Engineer: The target is a DUF4440 domain-containing protein from Desulfovibrionaceae.

Target sequence: MIDQDNAGKELRDKIEMYRESIIHADKPELAEQVWDTAPETSFIHPRGHERGWEAIRDNFYTKTMANTFSRRELRLTGEPIIHLYGDAAVAEFDWEFTATRRADNGERHTSGRESQIYVRRPGRGWRLVHVHYSGPAATA

Starting nanobody, numbered sequentially: EVQLQASGGGLVQAGGSLRLSCAASRSIFEYYDTGWYRQAPGKQRELVASISYDGSIKYPDSVKGRFAISRDNAENTVYLQMNSLKPEDTAVYYCNTEEGYFEEFWGQGTQVTVSS

Structure prediction before any mutation:
């Protein structure tokens, strides 16, 4: 029997580890503690679709986070909304991303909206299997 | 693939004005932040104006009060009005759009030359 209070706490801890994996993208082992490192894992963003852990590791963590930016900060703008569905969970949150570009020391300051899917794996606990983000909601 | 086209540069006397345009191939400016940058020969590229998707505007001190950024979402265009131009404003001017974690799009530059 899954304890709903403990699952919610574990998922909030995983979201914090996700934040830390981006802030410290120079330490790739942090991301491997968050994500399910499988070919089915995926990340959809406005310009593309990273299919599989290797694409996420290479394009998001290495090419973008570690190699493009010398400093990164990800801040959640509110409490994550978490919905449990047995051994699966959905997390929803908004964020602000601030980073320093290596190429010109300029600042990136962006925001977005994100949905994440976690699954509970036997022997591994909760693992991140999908991220989809978009930009902020359009104004009326 | 988003394409950005910067235009409106040229030669102008000190004290004059120019208006630059950054046109996008599709509707993006209401969703993404946009910046104008300039680069003079032998210098690092520098920000000269930015407008966020929500309309918030920033300028560095070097151009504050002289430059004005604006956006026309119906025309998919961001503008840079440059007044009281000085010879030190001479540079290639670029526009860019940034989104989320991954996306960065740069236009081709437009030359601004301010004669004394």
């Amino acid at each position: 029997m899954i304890d709903q209070d403990n699952a919610g706490k574990e998922l909030r801890d995983k979201i914090e580890m996700y934040r830390e994996s981006i802030i410290h993208a120079d330490k790739p082992e942090l991301a491997e503690q968050v994500w399910d490192t499988a070919p089915e894992t995926s990340f959809i963003h406005p310009r593309g679709h990273e299919r599989g852990w290797e694409a996420i590791r290479d394009n998001f963590y290495t090419k973008t986070m570690a190699n493009t930016f010398s400093r990164r900060e990800l801040r959640l703008t509110g409490e994550p909304i978490i919905h449990l569905y047995g051994d699966a969970a959905v997390a929803e949150f908004d964020w602000e991303f601030t980073a320093t570009r290596r190429a010109d020391n300029g600042e990136r300051h962006t925001s977005g909206r994100e949905s994440q899917i976690y699954v509970r794996r036997p022997g591994r606990g909760w693992r991140l299997v999908h991220v989809h983000y978009s930009g902020p909601a359009a104004t009326a | 693939e988003v394409q950005l086209q910067a235009s409106g540069g040229g030669l102008v006397q000190a004290g004059g004005s120019l208006r630059l345009s950054c046109a996008a191939s599709r509707s993006i400016f209401e969703y993404y932040d946009t910046g104008w940058y300039r680069q003079a020969p032998g210098k690092q590229r520098e920000l000269v104006a930015s407008i966020s998707y929500d309309g918030s505007i920033k300028y560095p001190d070097s151009v504050k009060g002289r430059f004005a950024i604006s956006r026309d979402n119906a025309e998919n265009t961001v503008y840079l009005q440059m007044n009281s131009l000085k010879p030190e404003d001479t540079a290639v001017y670029y526009c860019n759009t940034e989104e989320g974690y991954f996306e960065e799009f740069w236009g081709q530059g437009t030359q601004v030359t301010v004669s004394s």

Analyst: All structures here are computer models, and their effects on binding are predicted, not measured.

Engineer: What do G100L, E103Q and E104D do in CDR3?

Analyst: Predicted affinity falls sharply, and the mutant finds no reliable pose. Originally, Gly100's backbone hydrogen-bonds to target Thr110, Glu103 bonds to target His45 and Tyr133, and Glu104 forms a salt bridge with target Arg108. Leucine may crowd the loop, but the substitutions can't be separated.

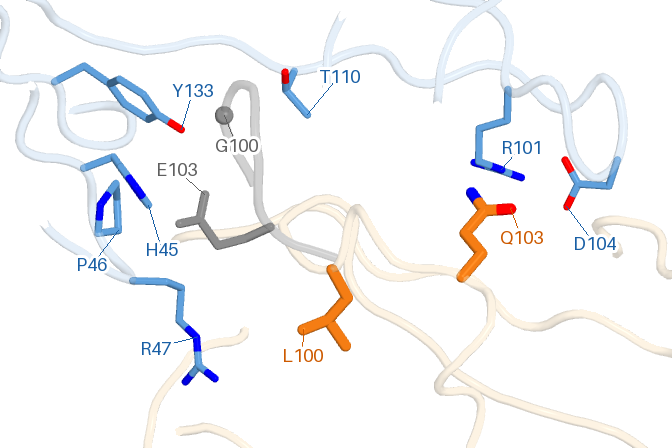
E103Q and G100L overlaid on the earlier pose near target His45, Thr110 and Tyr133, with old side chains gray, new ones orange and target residues blue. Only one of the repeated predictions is pictured each time, with dashes for its possible hydrogen bonds; a bond that most other predictions lack is treated as absent in the text.

Engineer: And Y32K in CDR1, with Y101F and F102I in CDR3?

Analyst: They are predicted to impair binding severely, leaving the placement uncertain. Tyr32 has no stable contact, but Tyr101 sits among the target's hydrophobic Phe60, Met65, Leu74, Trp95 and Phe97, while Phe102 lies against target Phe43, His45 and Tyr133. Isoleucine may fit poorly where a flat ring lay.

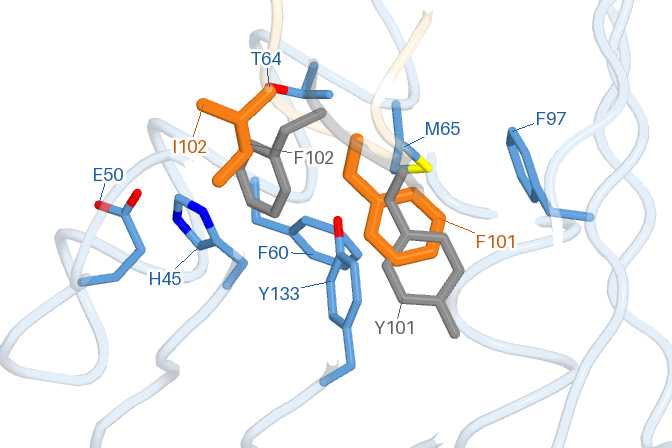
Y101F and F102I beside target His45, Phe60 and Phe97.

Engineer: What about Y53W in CDR2, with F102Y and F105H in CDR3?

Analyst: Again predicted affinity falls steeply, with no dependable pose. In the starting design, Tyr53 grazes target Ser111 and Phe105 rests on target Arg47. An added hydroxyl might not suit Phe102's snug site, though any of the three could be responsible.

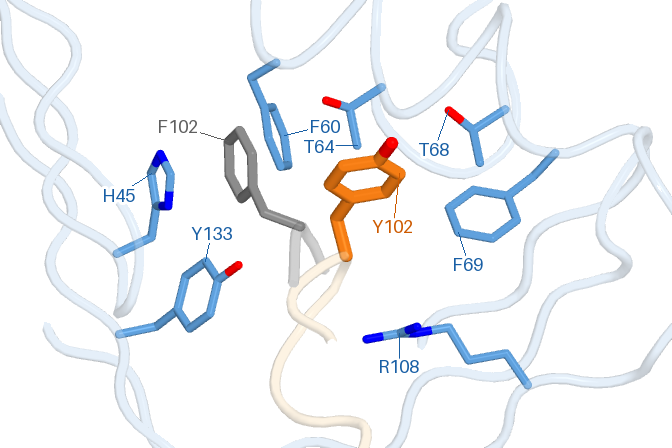
F102Y near target His45, Phe60 and Thr64.

Engineer: How do Y32L and D33H fare in CDR1?

Analyst: Predicted affinity rises, making this mutant the reference. Position 32 still has no lasting contact. Asp33 only brushed target His109, whereas His33 lies along target Glu107, Arg108 and His109, hydrogen-bonding to the backbone of Glu107 and His109. The ring's greater reach plausibly helps, and binder Arg45 also gains a salt bridge with target Asp104.

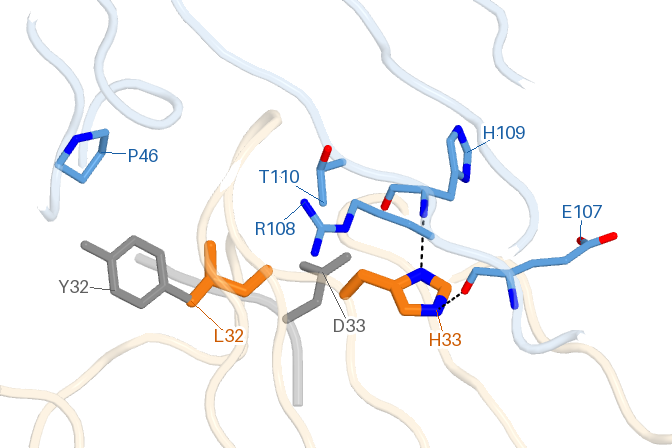
D33H and Y32L with target Glu107, Arg108 and His109.

Engineer: From there, Y53S and Y101F?

Analyst: The pair is predicted to impair binding. Tyr53 now covers target Glu96 and His109 through Ser111, while little serine keeps only a hydrogen bond to Ser111. Phe101 preserves the hydrophobic packing but, lacking a hydroxyl, gives up bonds to target Trp95 and Glu114. Either loss could matter.

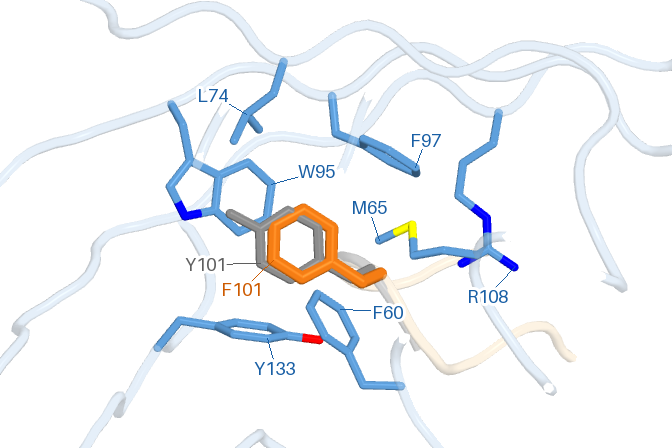
Y101F among target Phe60, Trp95 and Phe97.

Engineer: Suppose Y101F comes with E99G and F105W, all in CDR3.

Analyst: That is predicted to improve binding, and it becomes the reference. Glu99 leaned on target Pro46; Gly99 instead makes a backbone hydrogen bond to target Arg108, perhaps because glycine lets the loop bend differently. Trp105 takes over the contact with target Arg47. Phe101 stays in its pocket, so the hydroxyl looks dispensable here, though no substitution earns the credit alone.

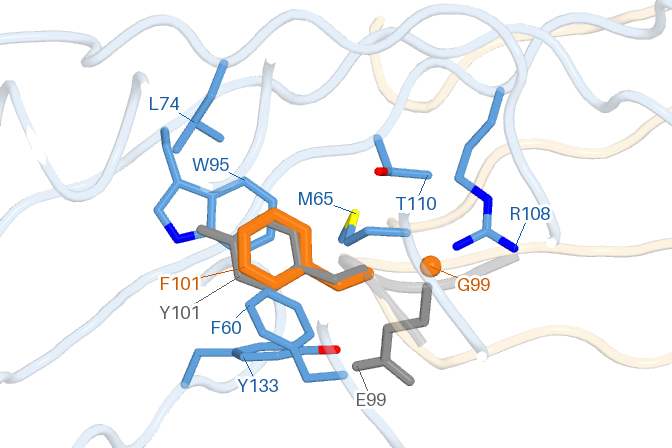
Y101F and E99G near target Trp95, Arg108 and Tyr133.

Engineer: Next, S52T in CDR2 with G99E and F102N?

Analyst: A large fall in predicted affinity follows, and no convincing pose emerges. The reference bonds Ser52 to target His109 and Gly99 to target Arg108. Glu99 was compatible with docking earlier, so I suspect asparagine, which is too small and polar to replace Phe102's aromatic packing.

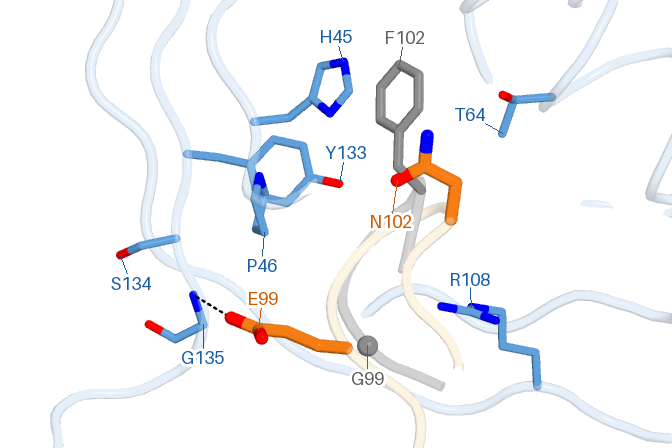
F102N and G99E near target His45, Pro46 and Tyr133.

Engineer: What if two acids are shortened, with E30D in CDR1 and E103D?

Analyst: Predicted affinity falls. Position 30 goes from no regular contact to skimming target Thr139. Asp103 still touches target Pro46 and Arg47, but loses Glu103's bonds to target Tyr133 and Arg108. The charge is unchanged, so reach probably matters.

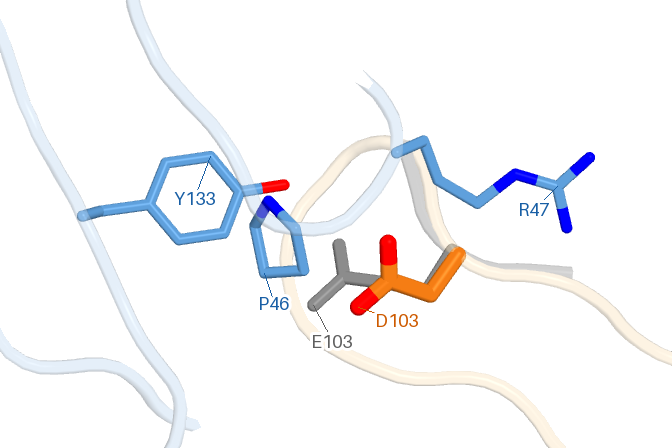
E103D beside target Pro46, Arg47 and Tyr133.

Engineer: And H33S with G99H?

Analyst: This mutant is predicted to impair binding. Ser33 keeps the bond to target His109's backbone, but loses the ring's packing and the bond to target Glu107. His99 reaches target Pro46 and Gly135, giving up the backbone bond to Arg108. The new contacts apparently don't compensate.

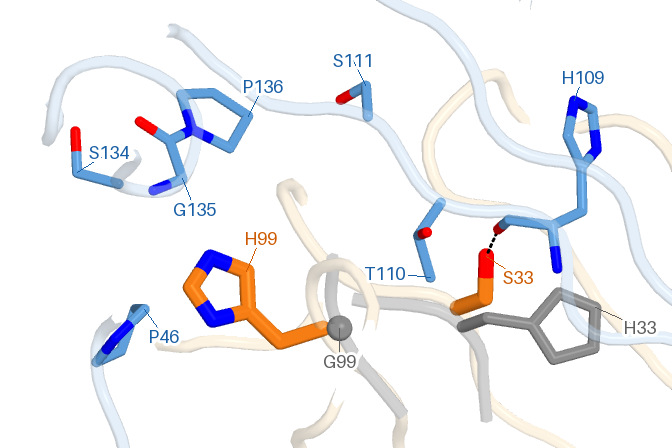
G99H and H33S near target Pro46, His109 and Gly135.

Engineer: How about G99L and F101V?

Analyst: Predicted affinity falls a long way. Leu99 trades the bond to target Arg108 for contact with Pro46. Val101 keeps its backbone bonds but no longer reaches target Leu74, suggesting an underfilled pocket.

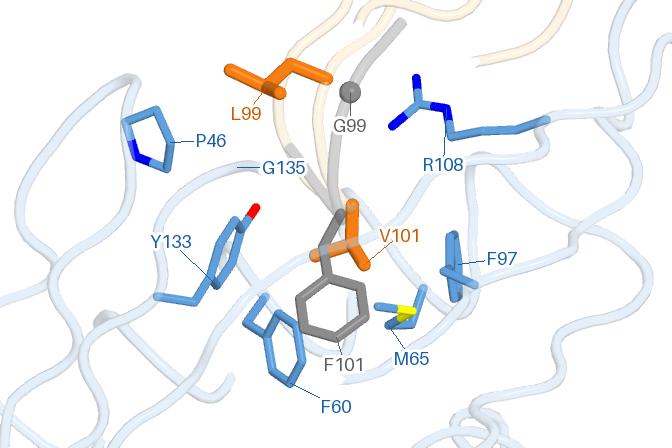
F101V and G99L with target Pro46, Phe60 and Phe97.

Engineer: What happens with F102W, E103D and E104D?

Analyst: Together they are predicted to impair binding greatly. Trp102 gains a hydrogen bond to target His45 but loses contact with target Phe43 and Tyr133, as though the larger ring can't seat as deeply. Asp103 loses its backbone bond to target Arg108, as does neighbouring Phe101. Asp104 retains the salt bridge.

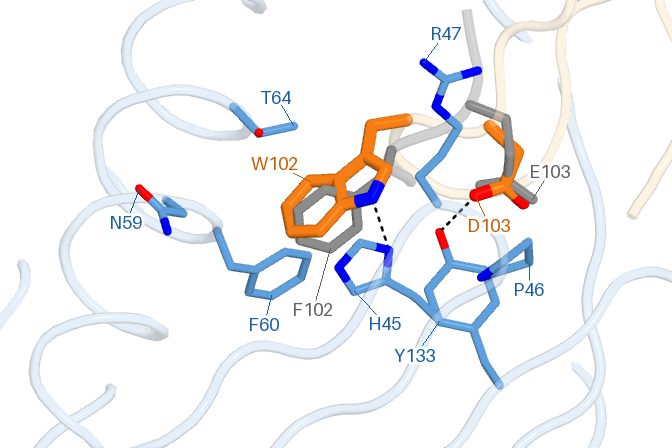
F102W and E103D near target His45, Arg47 and Tyr133.

Engineer: Back in CDR1, L32Y and T34A?

Analyst: Predicted affinity rises, and this is the new reference. The restored Tyr32 just grazes target Pro46, and neither threonine nor alanine at 34 holds a contact. These contacts don't explain the gain; an effect on loop shape is possible.

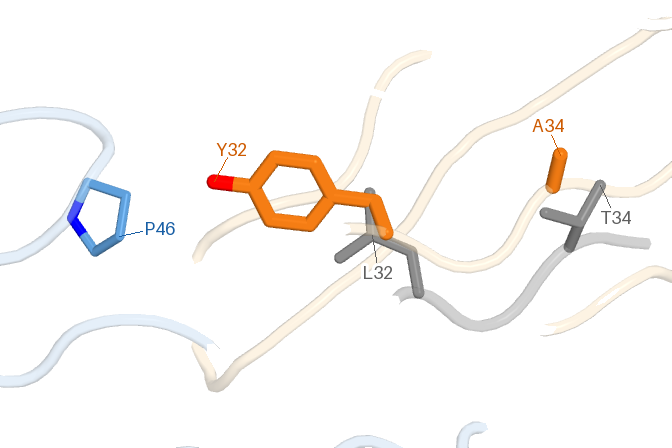
L32Y and T34A with target Pro46.

Engineer: Then Y31V, Y53I and E103Q, one in each CDR?

Analyst: They are predicted to impair binding heavily. Val31 settles against target Ala138, which Tyr31 only brushed, while Ile53 loosens the contact with target Pro136. Gln103 loses the bonds to target Tyr133 and Arg108. With length preserved, glutamate's charge may matter near these arginines, but that isn't tested alone.

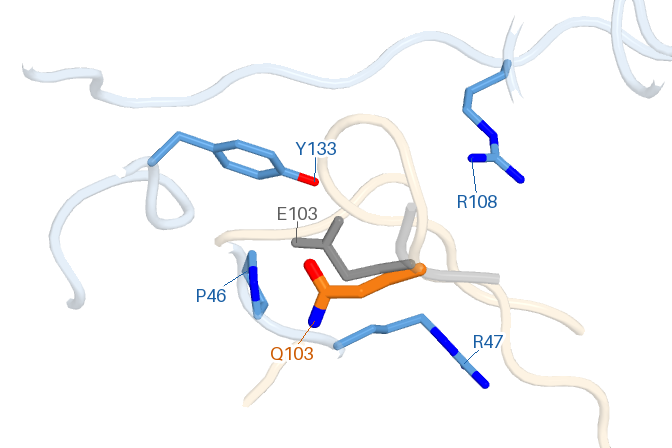
E103Q beside target Arg47, Arg108 and Tyr133.

Engineer: What of G99T, F101W and F102V?

Analyst: Predicted affinity falls drastically, and the models give no trustworthy pose. The reference's Gly99, Phe101 and Phe102 all make backbone bonds to the target. Threonine may stiffen the loop, tryptophan may overfill the pocket, and valine offers less surface than phenylalanine.

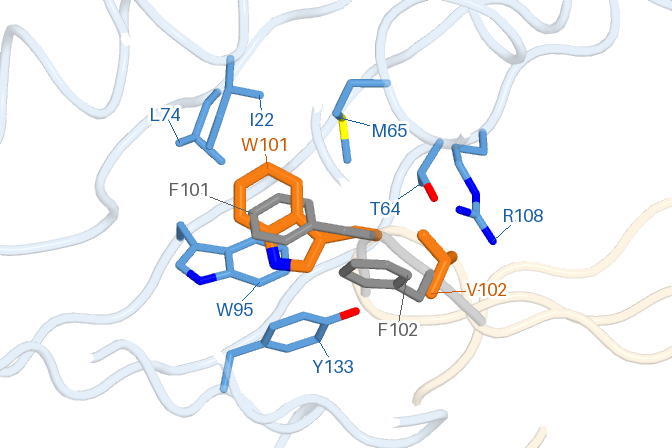
F101W and F102V near target Met65, Trp95 and Tyr133.

Engineer: And F101H with F102L?

Analyst: Binding is predicted to be much impaired, with the placement unresolved. Histidine brings polarity to the site lined by target Met65, Leu74 and Phe97, and leucine removes the ring against target Phe43 and His45. Both plausibly fit less well.

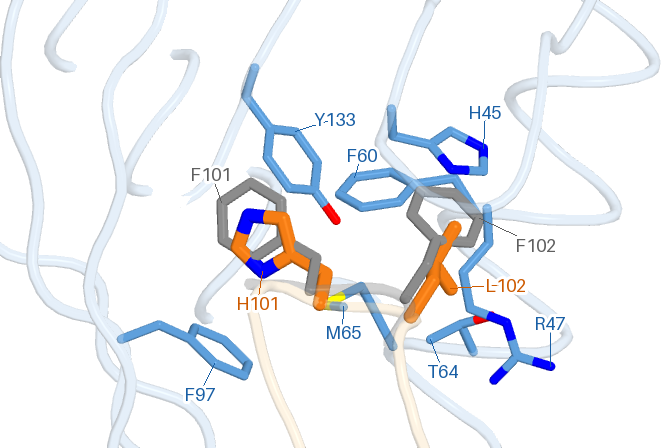
F101H and F102L near target His45, Met65 and Phe97.

Engineer: Which design is best overall?

Analyst: The reference reached with L32Y and T34A. It differs from the start by D33H, T34A, E99G, Y101F and F105W, with a confidently modelled interface and much higher predicted affinity.

Final sequence: EVQLQASGGGLVQAGGSLRLSCAASRSIFEYYHAGWYRQAPGKQRELVASISYDGSIKYPDSVKGRFAISRDNAENTVYLQMNSLKPEDTAVYYCNTEGGFFEEWWGQGTQVTVSS

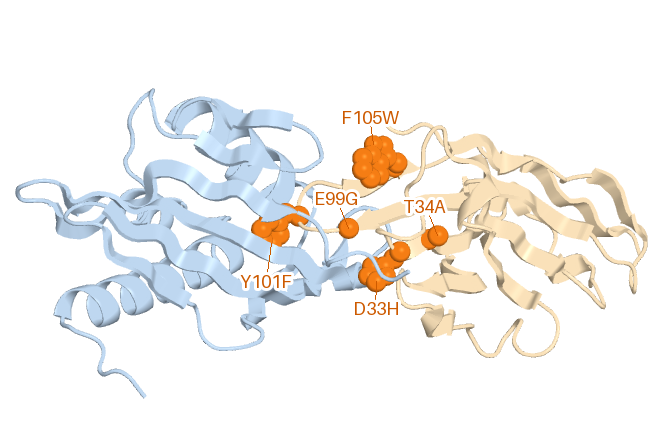
The final complex, with the target pale blue, the binder pale orange and side chains that differ from the start as orange spheres.

Engineer: So what does this target want from a binder?

Analyst: The predictions favor an interface carried by CDR3. Binder position 101 suits phenylalanine, or tyrosine, in the hydrophobic pocket around target Phe60, Leu74 and Trp95. Position 102 suits phenylalanine against target Phe43, His45 and Tyr133; every mutant replacing it fares far worse, though always alongside other substitutions.

Around that core, they favor glycines at 99 and 100 for backbone bonds to target Arg108 and Thr110, Glu103 reaching target Tyr133, an acid at 104 pairing with target Arg108, and an aromatic at 105 against target Arg47. Outside CDR3, they favor His33 beside target His109 and keeping Tyr53. They argue against bulk at 99 and 100, small or polar residues at 101, and shortening or neutralizing Glu103.